Target, a bacterial DUF309 domain-containing protein: MTKNKTEEDYLLDGIDLFNSRKFYAAHDSWEYLWTEYPLKDSLFIQGLIQLSVAYFHITNLNLTGSKNLFNKSLPKLKKFPSSHRNINVEEIIILAEKSLNKVIDIDKVNQFDWSLVPQIKLKK

Starting nanobody (VHH): QVQLVESGGSLVQPGGSLRLSCAASGRTSSIYAMGWFRQAPGKEREFVAAIKWKSGSTNYADSAKGRFTLSRDNTKNTVYLQMNSLKPDDTAVYYCAANEFLFSDLIGGEGEYWGQGTQVTVSS

In silico complex, binder last:
Amino acid sequence: MTKNKTEEDYLLDGIDLFNSRKFYAAHDSWEYLWTEYPLKDSLFIQGLIQLSVAYFHITNLNLTGSKNLFNKSLPKLKKFPSSHRNINVEEIIILAEKSLNKVIDIDKVNQFDWSLVPQIKLKK
Amino acid sequence: QVQLVESGGSLVQPGGSLRLSCAASGRTSSIYAMGWFRQAPGKEREFVAAIKWKSGSTNYADSAKGRFTLSRDNTKNTVYLQMNSLKPDDTAVYYCAANEFLFSDLIGGEGEYWGQGTQVTVSS
């Protein structure tokens, strides 16, 4: 049998997937983390899930869905310190707000600026 | 679009059992999760149980654990809520809900699609 993934493995796999712009897969990894582990910071993980789905909606030609998910994600992430789980949460929030503002301003998904997507970096 | 139709609500005596069904139709291939909520008169709607469609992973409210079992039939796009050891406090309108992406949101009461509800009454 292959070894089962740990709580940290699901978090890190989701980060790698998110950073590779595989947003559906990232949310699926984090949904599993949220569901199967007794998290003290479940709200933070839910915020990451919603963030990934917000970007997925852009790739799926759904600007309205994207806007709705940014509006759900940002308040949850803002409840956490600027560094949480060794993640730079402040940088994520800044770029997610810029992403939301862009989604609001455009009519078509091909107008979105993909440089606005955060890279989730872990502090060593 | 996804449409949800609940059935099976009835009047039962305390200690009795009842099975609710929720059939999904429309664009059912997009469903990620389905679940049950309930609303008693004068109370807020509350989470009862939810299931991830693909994996079959379930989550239960504390009030449901040990008495209620959620299951699915993939061939009929239907979820079932088996309710045993029913109490007067279980009296409510039971609603089915479904989400295309967000299991954690569904558990938190943020359903994307809702049925019309089925009445369960537990009384002597």

The site lay on the target's helices and was contacted mainly by CDR3. Binder F101 rested against target Y24, V53, F56 and H57, and binder L102 against target V53 and L69. Binder F103 and S104 hydrogen-bonded to target E31, while binder I107 lay on target W34. Binder D105 hydrogen-bonded to target Q46 and Q50 and, like binder E110, formed a salt bridge with target K72.

All structures and outcomes were predicted computationally, and none was confirmed by experiment. Numbering is sequential along each chain. Every replacement was made in the binder, on the best design so far, called the template.

Y32R in CDR1 with E110Q in CDR3 sent computed binding sharply down. Binder Y32 had packed against target H27 and E31 and hydrogen-bonded to D28, while binder E110 had paired with target K72. The variant could not be placed reliably, so the loss of the ring and the loss of the charge could not be told apart.

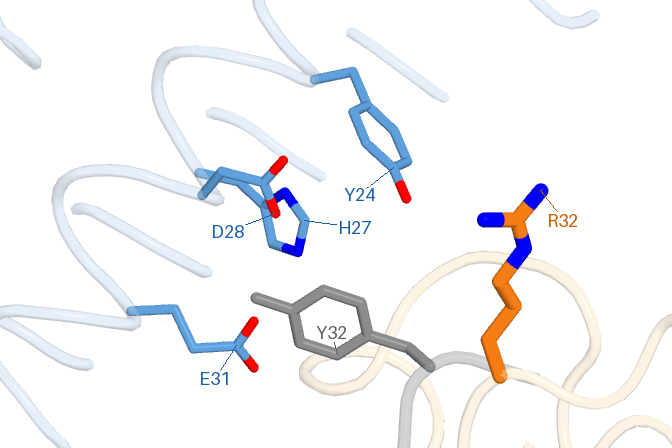
Y32R beside target Y24, H27, D28 and E31, with the old side chain gray, the new one orange and target residues blue. Only one of the repeated predictions is pictured each time, with dashes for its possible hydrogen bonds; the text follows the consensus of the predictions, so the two can differ.

With F101I and G108N, both in CDR3, computed binding went up, and the variant became the template. Isoleucine kept the contacts with target Y24, V53 and F56 and the backbone hydrogen bond to H27, and packed against H27 in place of H57. Glycine had made no lasting contact, whereas asparagine lay against target W34 and hydrogen-bonded to Q46, which binder S104 ceased to touch. Either replacement could have contributed.

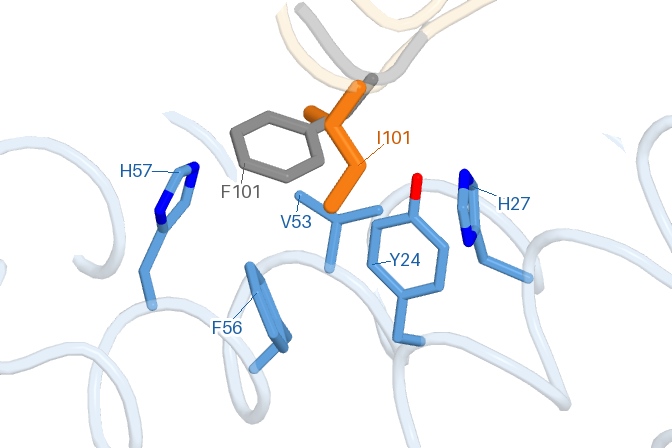
F101I among target Y24, H27, V53, F56 and H57.

The reversal I101F brought computed binding down. Phenylalanine regained target H57 but gave up the packing against H27. Because binder N108 was retained, this isolated a preference for isoleucine, whose compact, branched shape may have fitted the largely aromatic patch better than a ring.

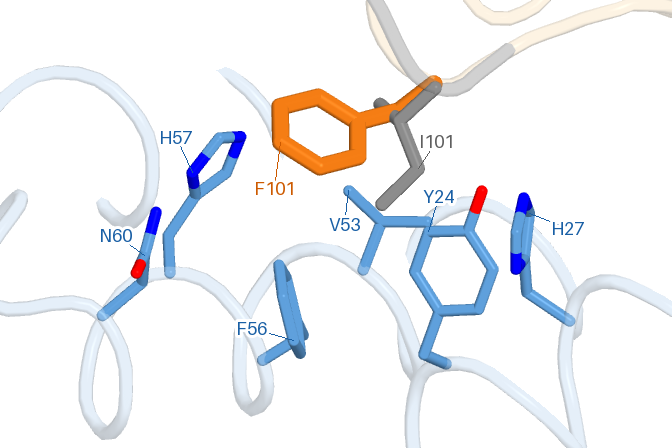
I101F among target Y24, H27, V53, F56, H57 and N60.

K52R in CDR2 raised computed binding and was carried forward. Lysine had formed a salt bridge with target D28. Arginine instead packed against target E31 and Y32 and hydrogen-bonded to T35 and the backbone of E31, while binder S104 touched target Q46 again. The broad guanidinium group, with several hydrogen-bond donors, apparently more than repaid the lost salt bridge.

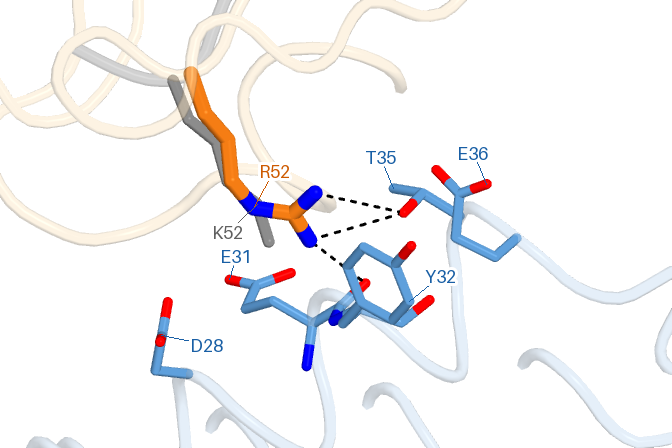
K52R near target D28, E31, Y32, T35 and E36.

Computed binding fell steeply with R52D. The short aspartate made none of arginine's contacts and put a negative charge near target D28, and binder S104 lost its contact with target Q46. Both lost reach and repulsion from this acidic surface probably mattered.

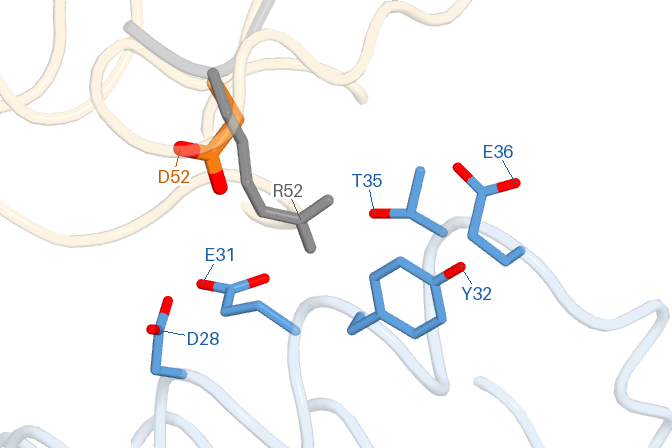
R52D near target D28, E31, Y32, T35 and E36.

Combining R52K with I101R also drove computed binding far down. No dependable arrangement of the complex emerged. Lysine at binder position 52 had been compatible with a defined interface earlier, which pointed to I101R as the main cause. A long, charged side chain was probably ill suited to the patch around target V53 and F56 that isoleucine had covered.

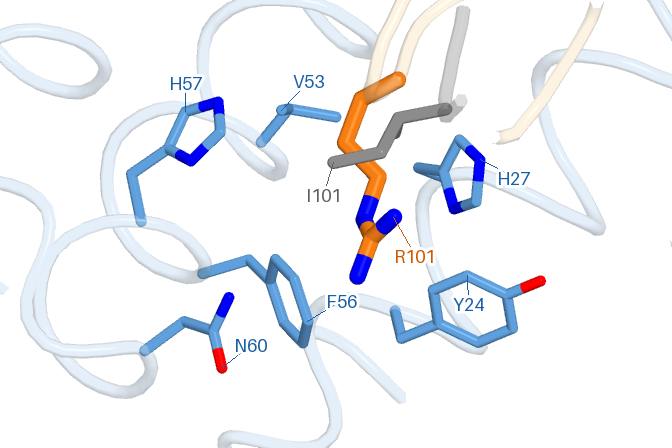
I101R among target Y24, H27, V53, F56, H57 and N60.

The CDR3 replacements L102I and F103Y together moved computed binding up and gave a new template. Binder I102 kept leucine's contacts with target V53 and L69 and added I49 and Q50. Binder Y103, like phenylalanine, packed against target E31 and T35 and hydrogen-bonded to E31 through its backbone. Elsewhere, binder R52 stopped packing against target E31, and binder S104 against target Q46. This variant alone could not assign the gain to either replacement.

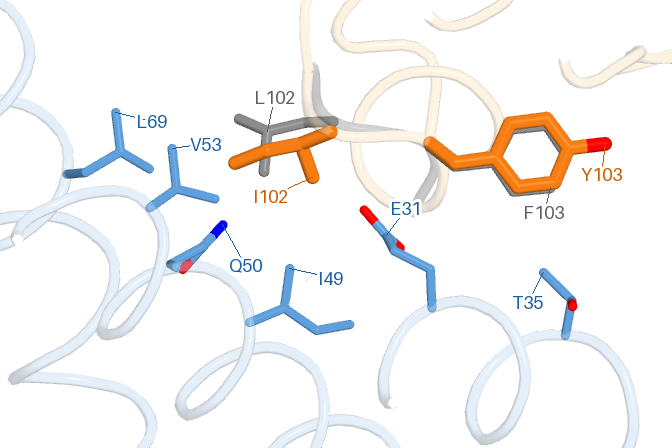
L102I and F103Y with target E31, T35, I49, Q50, V53 and L69.

Y32L lowered computed binding. The binder's tyrosine had packed against target Y24, H27 and D28 and hydrogen-bonded to D28, but leucine made no persistent contact. Binder R52 also lost its hold on target E31, Y32 and T35, suggesting that the tyrosine helped to seat CDR2. New CDR3 contacts with target Q46 and Q50 did not compensate.

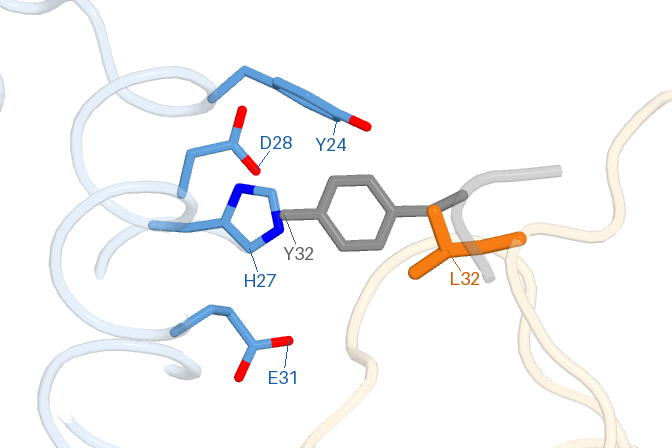
Y32L beside target Y24, H27, D28 and E31.

A large drop in computed binding followed I107G in CDR3. Isoleucine had rested on target W34, and with glycine the binder's position became uncertain. The replacement removed nonpolar surface from the tryptophan ring and may also have loosened the loop.

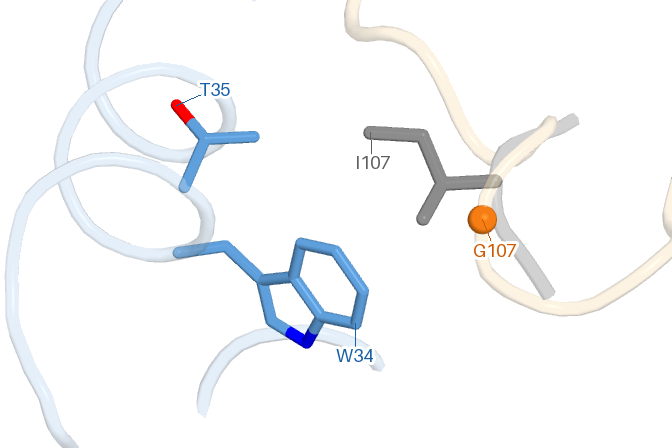
I107G near target W34 and T35, with the variant superimposed on the template's pose.

When Y32V was paired with S57E in CDR2, computed binding went down. Valine only grazed target Y24, losing the tyrosine's packing and its hydrogen bond to target D28. Binder S57 had just brushed target Y32, and glutamate there brought a like charge near target E36. Binder R52 and S55 lost their contacts with target Y32, and R52 its bond to the target E31 backbone. Binder D105 and E110 gained contacts with target Q50, and E110 a salt bridge with target K76, but these were evidently insufficient.

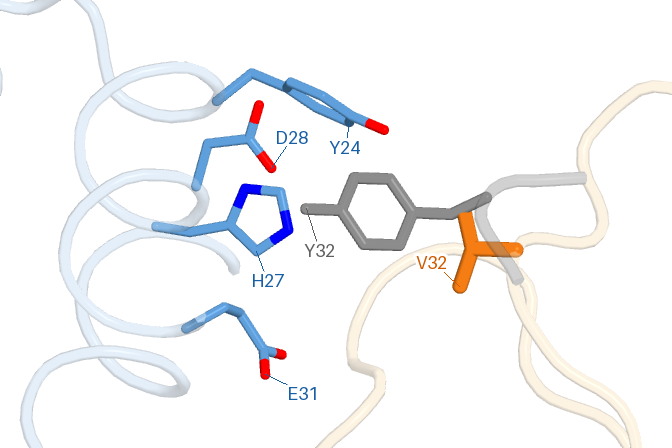
Y32V beside target Y24, H27, D28 and E31.

I101R together with I107V reduced computed binding greatly. Both isoleucines had supplied nonpolar packing, the first against target H27, V53 and F56 and the second against target W34. The variant had no well-defined placement. Since arginine at binder position 101 had accompanied such a result before, little could be concluded about the valine.

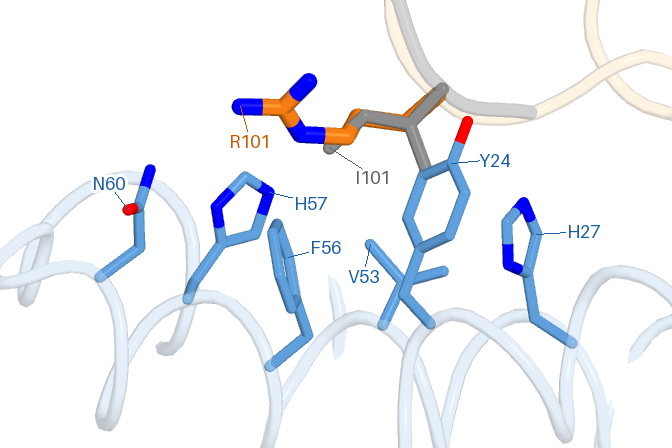
I101R among target Y24, H27, V53, F56, H57 and N60.

Restoring leucine through I102L took computed binding up, and this variant became the template. Leucine touched target V53 and L69 without isoleucine's additional contacts to I49 and Q50, so the contacts did not explain the gain. The result did isolate F103Y as the favorable member of the earlier pair, although no contact specific to its hydroxyl was evident.

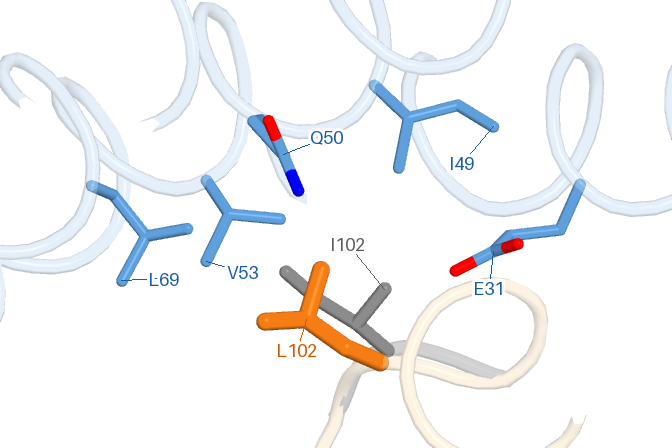
I102L with target E31, I49, Q50, V53 and L69.

On its own, Y32V cut computed binding severely. Valine maintained neither the packing against target Y24 and H27 nor the hydrogen bond to D28. Binder R52 and S55 again came away from target Y32, and R52 from the target E31 backbone. As with leucine, an aliphatic side chain seemed unable to replace the ring and hydroxyl that supported this side of the interface.

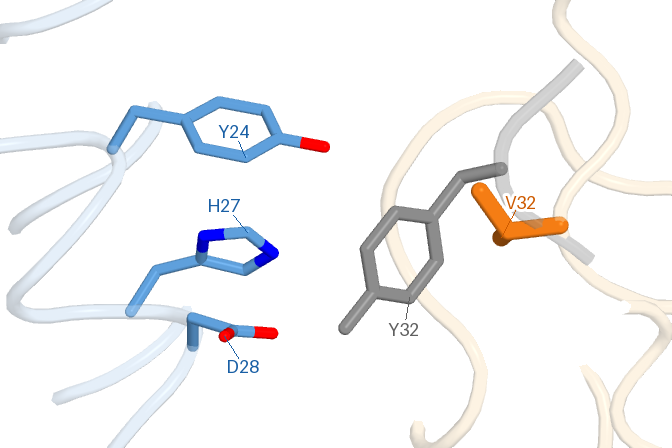
Y32V beside target Y24, H27 and D28.

Computed binding went far down with S104K and E110T in CDR3. Serine had hydrogen-bonded to target E31 through both backbone and side chain while lying against W34, and glutamate had paired with target K72. The variant's placement was unresolved. Lysine may have been too large for the serine's space, and threonine could not form the salt bridge, but neither effect was isolated.

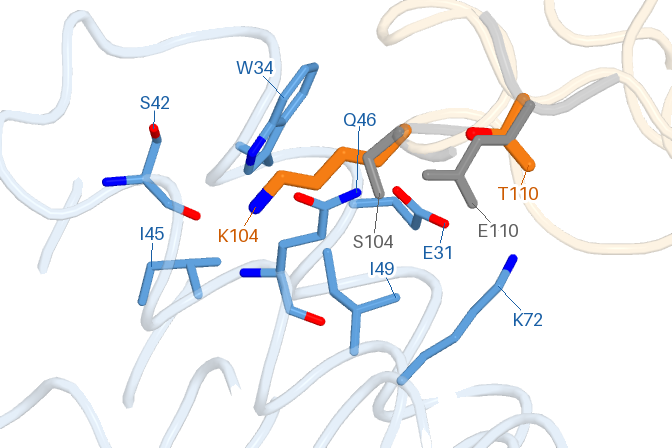
S104K and E110T with target E31, W34, S42, I45, Q46, I49 and K72, the variant superimposed on the template's pose.

R52Q with I107L produced a steep decline in computed binding. Glutamine lost arginine's contacts with target E31, Y32 and T35 and scarcely reached D28, whereas leucine still lay on target W34. Binder S55, N59 and Y103 also lost contacts with target Y32, T35 and E31, respectively. This pattern implicated the shorter, neutral glutamine, although a cost from the leucine could not be excluded.

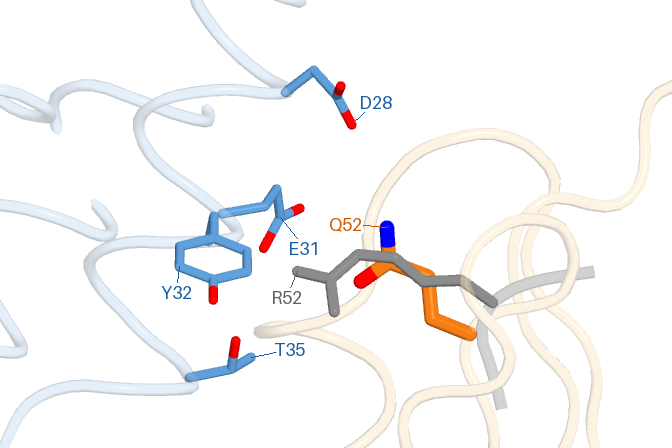
R52Q near target D28, E31, Y32 and T35.

For L102T combined with E110Y, computed binding was much lower. The smaller, more polar threonine made only glancing contact with target E31 and V53, where leucine had packed against V53 and L69. Tyrosine found no stable partner in place of the salt bridge to target K72. Either loss could have been responsible.

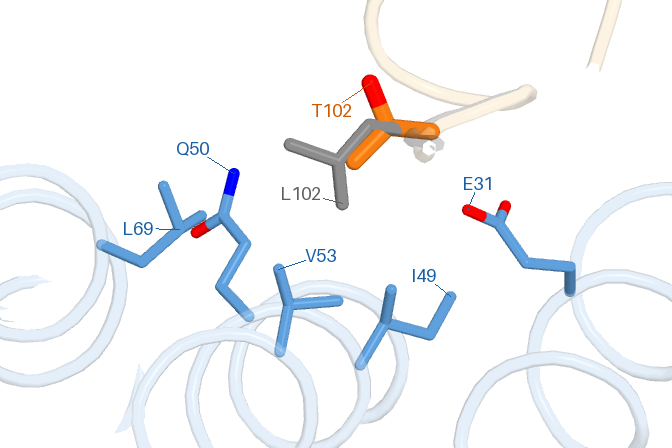
L102T with target E31, I49, Q50, V53 and L69.

The best design carried K52R, F101I, F103Y and G108N. Its computed binding was far above that of the starting nanobody, and its interface was predicted with confidence.

Final nanobody: QVQLVESGGSLVQPGGSLRLSCAASGRTSSIYAMGWFRQAPGKEREFVAAIRWKSGSTNYADSAKGRFTLSRDNTKNTVYLQMNSLKPDDTAVYYCAANEILYSDLINGEGEYWGQGTQVTVSS

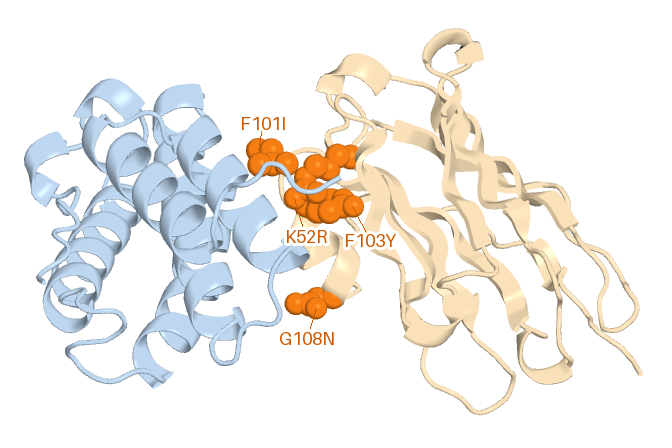
The final complex, with the target pale blue, the binder pale orange and side chains differing from the start shown as orange spheres.

The predictions favored a nonpolar CDR3 core, with isoleucine at binder position 101 against target Y24, H27, V53 and F56, leucine at 102 against target V53 and L69, and isoleucine at 107 on target W34. Along the target stretch from H27 to T35, they favored larger side chains combining packing with hydrogen bonding, namely tyrosine at binder position 32 and arginine at 52, together with tyrosine at 103. The best design also had a small hydrogen-bonding serine at binder position 104 beside target E31, asparagine at 108 beside target Q46, and acidic residues at 105 and 110 facing target K72, although none of these was assessed singly against a template.

The predictions disfavored arginine at binder position 101, glycine at 107, aliphatic residues at 32 and an acidic residue at 52. Removing the charge at 110 always accompanied a large loss, but only alongside another replacement. Additional contacts did not by themselves signal higher computed binding, as isoleucine at 102 showed.